# Minibinder variants against the mRNA interferase RelE/StbE

The target is the mRNA interferase RelE/StbE from Actinomycetes.

Target sequence: MYRIEFTERAAAQRDALPETSRKLLVQGMAKLAEAPFTPVSQAFGGEDMRVVSVAPGLTVRYLVHRAFLIPLSLASLDQSLIYE

Starting minibinder sequence: MNLKEYEKQFEKLEKEAEELEKEAENAENDPELRKKILDLASRASAYETQVPIDARKLFLKNKDEEEYESLQDILDRFDEEAGKLYKLLDKFQ

Every structure and binding outcome described here is a computational prediction, not a measurement.

## Round 1: Position 92

Mutating binder phenylalanine 92 to isoleucine is predicted to destabilize the complex greatly compared with the starting design. Phe92 sits in the binder's terminal loop, where its backbone hydrogen-bonds to target Arg66. The variant cannot be placed reliably on the target. Isoleucine offers the same backbone groups, so that contact alone does not explain the loss.

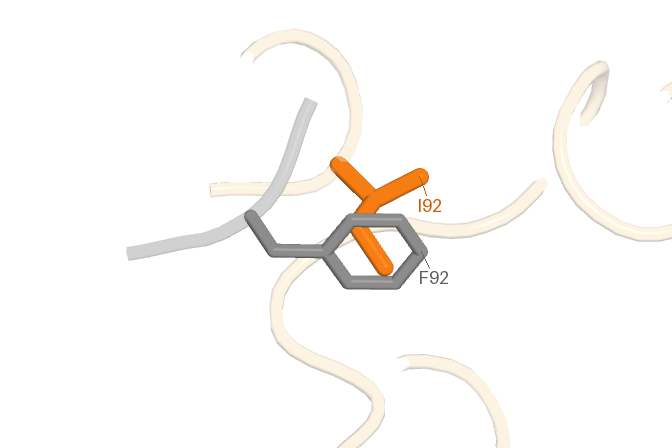
Phenylalanine 92 to isoleucine, overlaid on the earlier pose, with the old side chain gray and the new one orange; target residues, blue in other close-ups, are too distant to appear. Dashes in these pictures mark polar contacts in a single prediction; only those that persist from model to model count as bonds in the text.

## Round 2: Positions 46 and 89

Together, binder alanine 46 to leucine and leucine 89 to tyrosine are predicted to destabilize the complex severely. In the starting design, Ala46 on helix 2 only grazes target Arg9 and Ser73. Binder Leu89, on helix 3, rests against target His65 and hydrogen-bonds to it through its own backbone. No dependable binding arrangement emerges for the variant. Either larger side chain might crowd the interface.

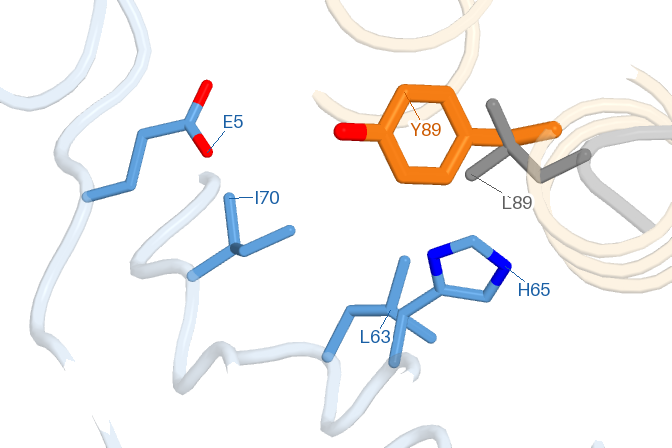
Leucine 89 to tyrosine, overlaid on the earlier pose, with target Glu5, Leu63, His65 and Ile70.

## Round 3: Positions 34 and 57

Changing arginine 34 to methionine and lysine 57 to leucine, both on binder helix 2, is predicted to leave the complex far less stable. Arg34 forms a salt bridge with target Glu5, whereas binder Lys57 scarcely reaches target Leu81. Uncharged methionine cannot keep the bridge, which is a plausible cost, but the mutations are not separated and the variant's placement is uncertain.

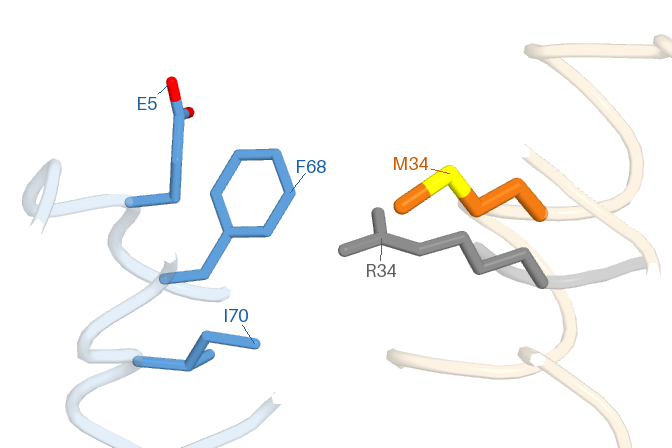
Arginine 34 to methionine, with target Glu5, Phe68 and Ile70.

## Round 4: Positions 42 and 89

Binder serine 42 to leucine, paired with leucine 89 to glutamine, is predicted to destabilize the complex sharply. Ser42 on helix 2 fits against target Thr7 and Leu72, hydrogen-bonding to the threonine and to the leucine's backbone. Its replacement is bulkier and has no hydroxyl, while glutamine at 89 puts a polar group where hydrocarbon meets target His65. Either could matter, and the variant has no trustworthy pose to inspect. The starting design remains the best design so far.

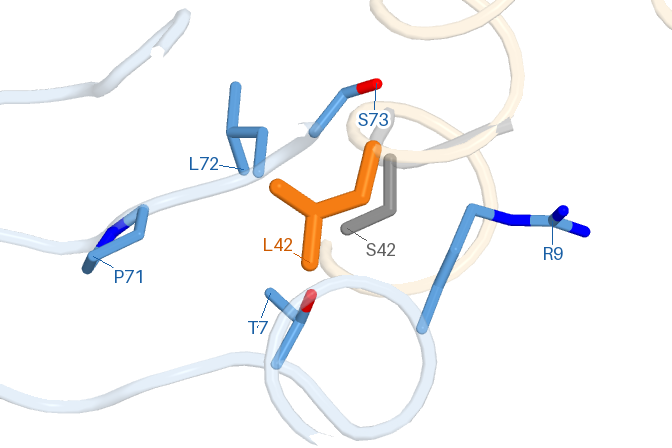
Serine 42 to leucine, overlaid on the earlier pose, with target Thr7, Arg9, Pro71, Leu72 and Ser73.

## Round 5: Positions 46 and 79

Mutating binder alanine 46 to glutamine and aspartate 79 to asparagine is predicted to stabilize the complex. Where alanine hardly reaches the target, Gln46 lies against target Arg9 and hydrogen-bonds to it. On binder helix 3, Asp79 has no lasting contact, but Asn79 settles against target Phe44. Nearby, binder Tyr86 shifts its packing from target Met49 to His65, and binder Ala82 meets that methionine instead.

Glutamine's reach seems to suit the arginine, and a neutral amide may sit more comfortably than a carboxylate beside an aromatic ring. Neither mutation can be credited alone, and both are carried forward.

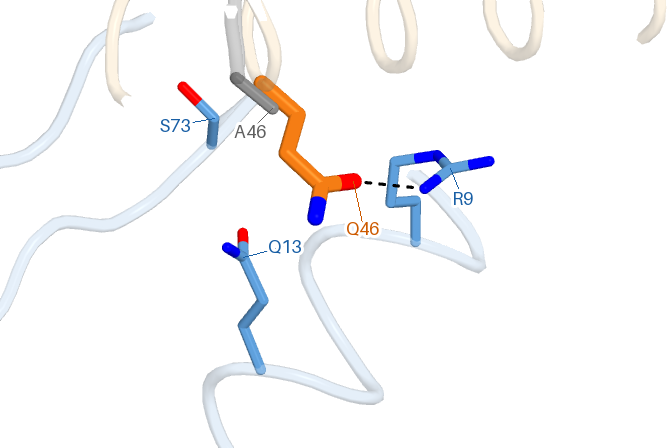
Alanine 46 to glutamine, with target Arg9, Gln13 and Ser73.

## Round 6: Position 43

On binder helix 2, arginine 43 to glutamate is predicted to stabilize the complex relative to the round 5 design. Arg43 presses against target Arg9, bringing positive charges together. Binder Glu43 only brushes that residue, so the benefit probably reflects relief of repulsion, as no salt bridge appears. Hydrogen bonds also form from binder Ser42 to target Arg9, binder Tyr86 to the backbone of target Val64, and binder Asp90 to target His65. The mutation joins the best design so far.

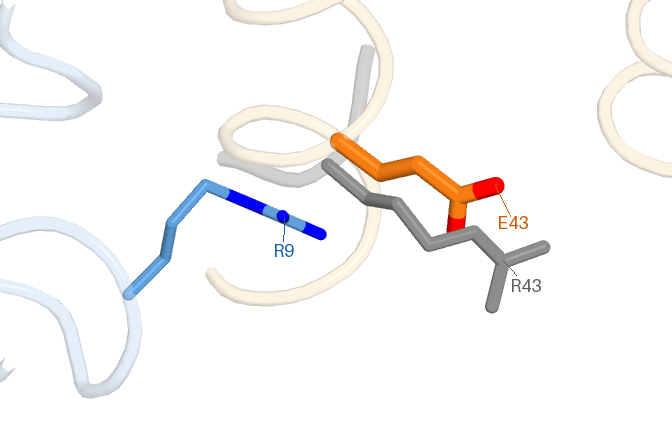
Arginine 43 to glutamate, with target Arg9.

## Round 7: Position 38

Binder leucine 38 to histidine is predicted to destabilize the complex strongly. Leu38 on helix 2 makes a hydrophobic contact with target Ile70. A flat, polar imidazole is probably a poor substitute against that aliphatic side chain, although the variant is modelled too uncertainly to show what it does there.

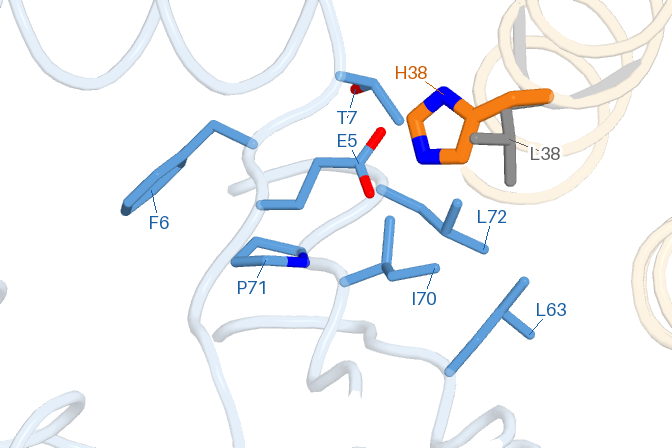
Leucine 38 to histidine, overlaid on the earlier pose, with target residues including Glu5, Thr7, Ile70 and Leu72.

## Round 8: Position 79

Changing binder asparagine 79 to histidine brings a large predicted destabilization of the complex. In the best design so far, Asn79 both leans on target Phe44 and hydrogen-bonds to its backbone. Histidine keeps the packing but loses the bond, suggesting that the amide's geometry matters. Binder Glu48 also loses touch with target Phe44, and binder Ser42 and Tyr86 lose the hydrogen bonds gained in round 6.

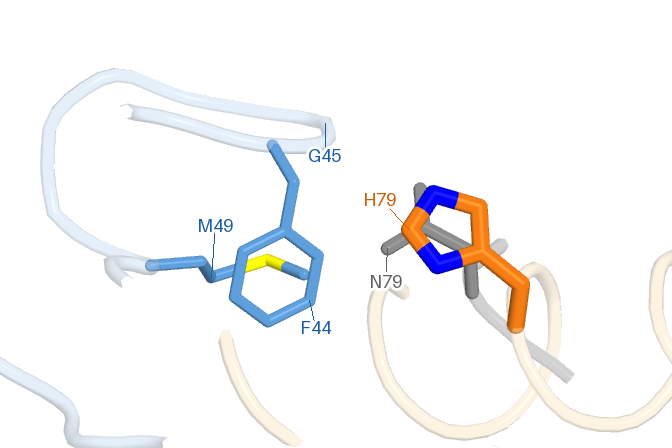
Asparagine 79 to histidine, with target Phe44, Gly45 and Met49.

## Round 9: Positions 48 and 77

Binder glutamate 48 to alanine and arginine 77 to lysine are together predicted to destabilize the complex. Glu48 on helix 2 contacts target Phe44 and forms a salt bridge with target Arg61, which alanine hardly reaches. Neither residue at position 77, on helix 3, engages the target consistently. Binder Asn79, Tyr86 and Asp90 lose hydrogen bonds, and these losses and the missing bridge may outweigh binder Ala82's regained contact with target Met49.

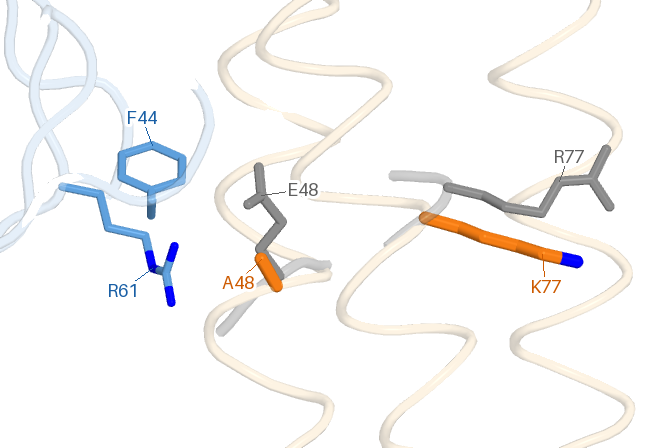
Glutamate 48 to alanine and arginine 77 to lysine, with target Phe44 and Arg61.

## Round 10: Positions 50 and 89

Combining binder glutamine 50 to glutamate with leucine 89 to arginine is predicted to destabilize the complex greatly. Gln50 on helix 2 has no persistent target contact, so suspicion falls on the long, charged arginine replacing leucine beside target His65. That remains an inference, since the mutations come together and yield no reliable pose.

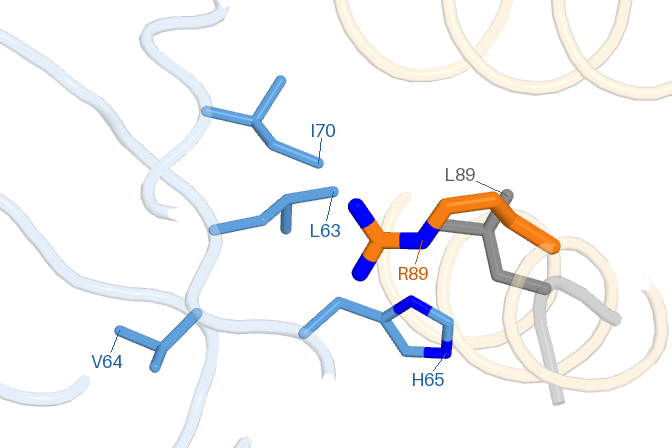
Leucine 89 to arginine, overlaid on the earlier pose, with target Leu63, Val64, His65 and Ile70.

## Round 11: Positions 35 and 89

With the binder mutations lysine 35 to asparagine and leucine 89 to tyrosine, the complex is predicted to be heavily destabilized. Lys35 on helix 2 forms a salt bridge with target Glu8, which short, neutral asparagine cannot reproduce. The variant's docking is unresolved. Every variant replacing binder Leu89 fares far worse, suggesting that its fit against target His65 matters, but each also carries another mutation.

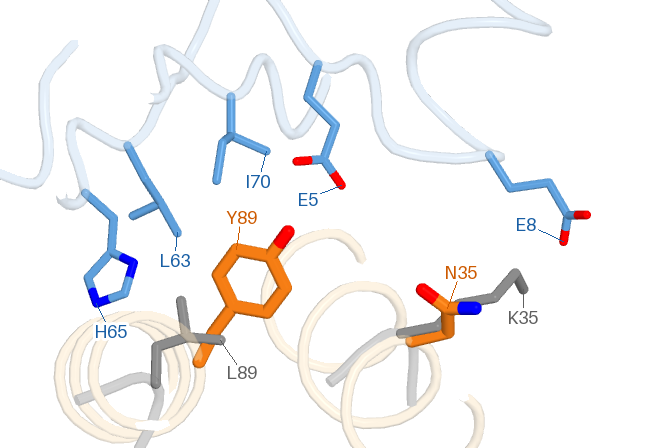
Leucine 89 to tyrosine and lysine 35 to asparagine, overlaid on the earlier pose, with target residues including Glu8 and His65.

## Round 12: Position 48

Binder glutamate 48 to tyrosine is predicted to destabilize the complex. The ring lies against target Arg61, but glutamate's salt bridge to that residue and its contact with target Phe44 are gone. Binder Asn79 also stops packing against target Phe44, and binder Asp90 loses its hydrogen bond to target His65. The aromatic contact apparently does not repay these losses, and the round 6 design remains the best design so far.

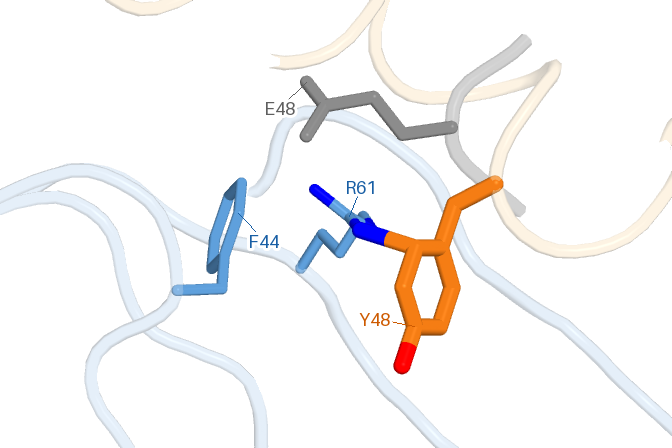
Glutamate 48 to tyrosine, with target Phe44 and Arg61.

## Round 13: Positions 48 and 86

Together, binder glutamate 48 to alanine and tyrosine 86 to glycine are predicted to stabilize the complex. Both remove contacts. Ala48 again gives up target Phe44 and the salt bridge to target Arg61. On binder helix 3, Tyr86 lies against target Asp48, Leu63 and His65, hydrogen-bonding to the aspartate and to the backbone of target Val64. Glycine merely skims target Met49 and Leu63.

Elsewhere, binder Ser45 now packs against target Arg61, binder Asn79 hydrogen-bonds to that arginine, and binder Phe92 makes a backbone hydrogen bond to target His65. In exchange, binder Ser45, Asn79 and Asp90 lose hydrogen bonds to target Ser73, Phe44 and His65, respectively.

Removing bulk may let the helices settle differently, though the contacts do not clearly explain the gain. The alanine also appears in the less favorable round 9 variant, but glycine is never tested alone. Both mutations are carried forward.

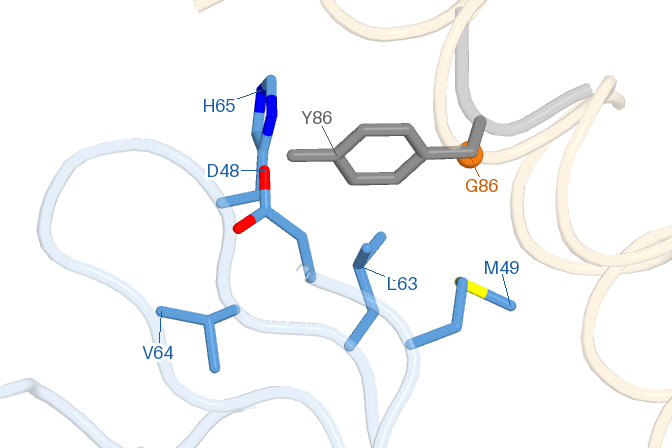
Tyrosine 86 to glycine, with target Asp48, Met49, Leu63, Val64 and His65.

## Round 14: Positions 45 and 79

Mutating binder serine 45 to phenylalanine and asparagine 79 to leucine is predicted to destabilize the complex severely relative to the round 13 design. Ser45 on helix 2 nestles against target Arg61 and Leu72, where a phenyl ring may not fit. Leucine at 79 cannot supply the amide's hydrogen bond to target Arg61. With no credible pose for the variant, either explanation remains possible.

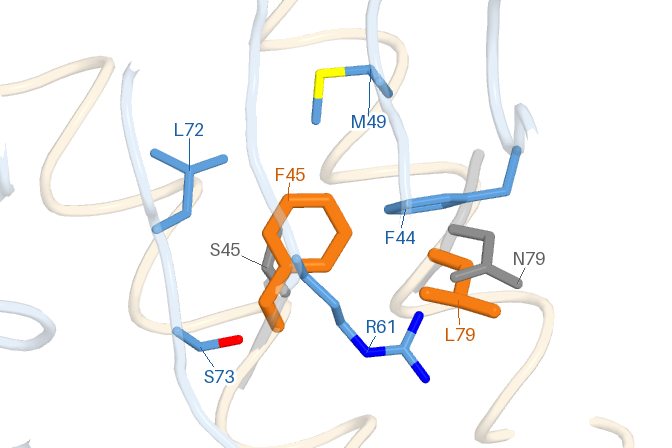
Serine 45 to phenylalanine and asparagine 79 to leucine, with target Phe44, Met49, Arg61, Leu72 and Ser73.

## Round 15: Positions 38 and 57

Binder leucine 38 to lysine, with lysine 57 to histidine, is predicted to destabilize the complex sharply. Lys38 retains contact with target Ile70, reaches target Thr7 and forms a salt bridge with target Glu5. However, binder Lys35 stops packing against target Glu8, and binder Ser42 loses its hydrogen bond to target Arg9. Position 57 makes no sustained contact before or after.

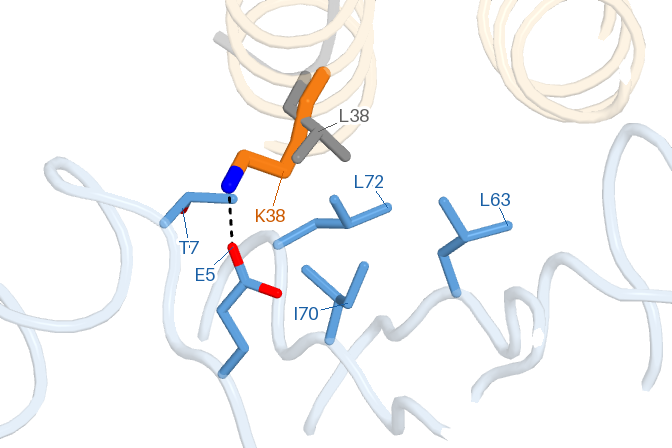
Leucine 38 to lysine, with target Glu5, Thr7, Leu63, Ile70 and Leu72.

## Round 16: Position 38

On its own, binder leucine 38 to lysine is predicted to destabilize the complex greatly. The contacts change just as in round 15, so the mutation at 57 is not needed for that loss. As with histidine in round 7, a polar group appears costly beside target Ile70, even when it gains a salt bridge.

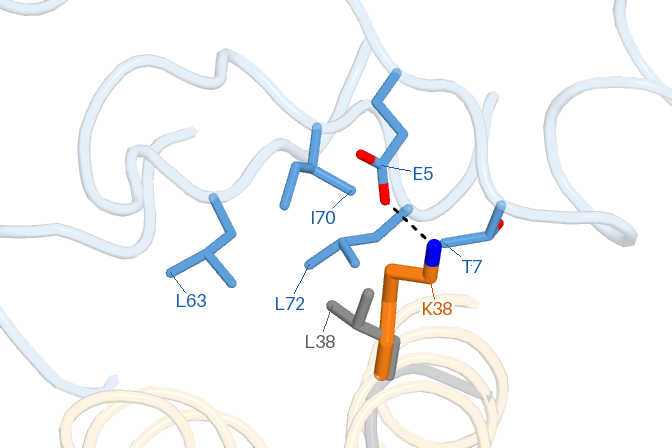
Leucine 38 to lysine as a single mutation, with target Glu5, Thr7, Leu63, Ile70 and Leu72.

## Round 17: Positions 35 and 53

Changing lysine 35 to asparagine and isoleucine 53 to lysine, both on binder helix 2, is predicted to destabilize the complex. Asn35 gives up the packing and salt bridge with target Glu8. Binder Ile53 has no regular contact at this stage, and lysine there only grazes target Ala75 and Ser76. The missing bridge is the likelier cost, apparently not offset by binder Ser45 regaining its hydrogen bond to target Ser73.

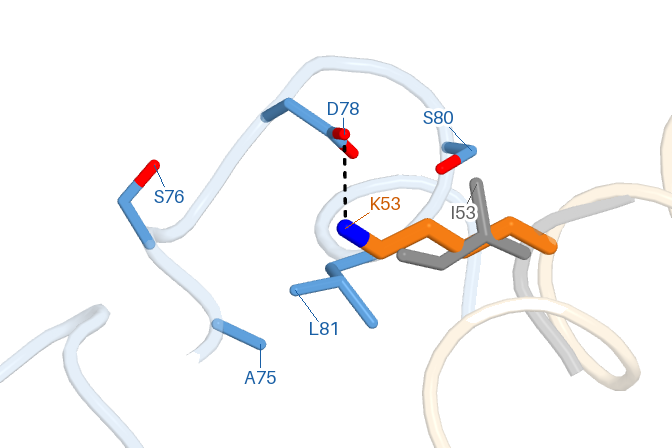
Isoleucine 53 to lysine, with target Ala75, Ser76, Asp78, Ser80 and Leu81.

## Round 18: Positions 46 and 79

Binder glutamine 46 to arginine and asparagine 79 to arginine are jointly predicted to destabilize the complex strongly. Gln46 lies against target Arg9 and Ser73 and hydrogen-bonds to target Gln13, while binder Asn79 engages target Phe44 and Arg61. Each mutation would put a long, positive side chain near a target arginine. Repulsion or crowding is plausible, but the variant cannot be positioned with confidence.

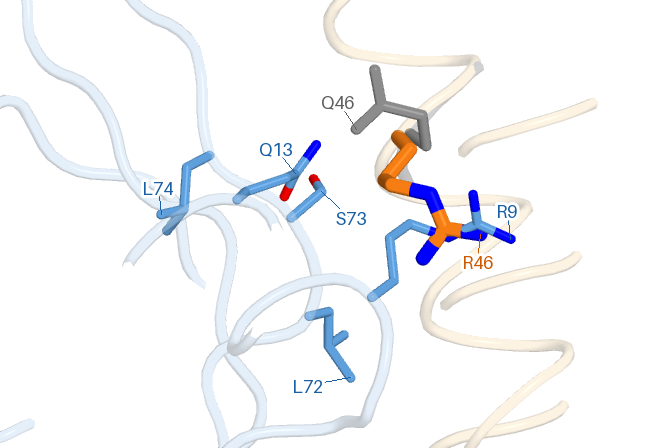
Glutamine 46 to arginine, overlaid on the earlier pose, with target Arg9, Gln13, Leu72, Ser73 and Leu74.

## The overall best design

The round 13 design ranks highest and is predicted to form a far more stable complex than the starting design, with a confidently modelled interface. It carries arginine 43 to glutamate, alanine 46 to glutamine, glutamate 48 to alanine, aspartate 79 to asparagine and tyrosine 86 to glycine.

Final sequence: MNLKEYEKQFEKLEKEAEELEKEAENAENDPELRKKILDLASEASQYATQVPIDARKLFLKNKDEEEYESLQDILDRFNEEAGKLGKLLDKFQ

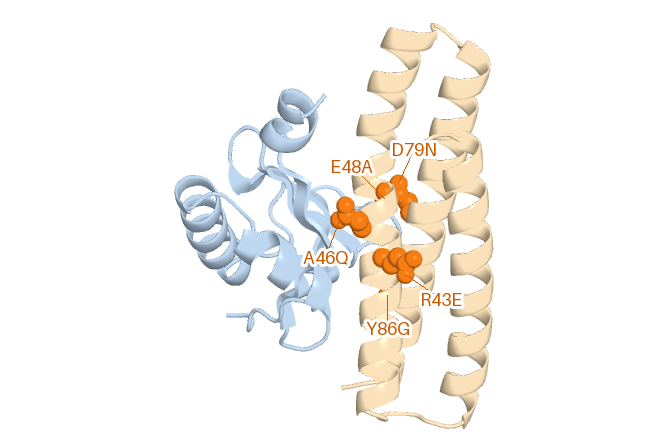
The whole final complex, with the target pale blue, the binder pale orange and side chains that differ from the start as orange spheres.

## What this target wants from a binder

Along binder helix 2, the predictions favor hydrophobic leucine at 38 against target Ile70, and glutamate over arginine at 43 beside target Arg9. On helix 3, they favor asparagine at 79, whose small amide contacts target Phe44 and Arg61. Single mutations support each of these preferences.

Paired mutations suggest, less firmly, positive side chains at binder positions 34 and 35 for target Glu5 and Glu8, small serines at 42 and 45 against target Leu72, glutamine at 46 near target Arg9 and Gln13, and leucine at 89 against target His65. Binder Ala48 and Gly86 are favored as a pair. Binder Phe92 is preferred to isoleucine, although its modelled contacts with target His65 and Arg66 run through the backbone.

The predictions disfavor positive charge near target Arg9 and Arg61, polar residues at binder position 38, and probably bulk at 42, 45 and 48. An added contact is no assurance of better predicted binding, because neighboring contacts can shift with it.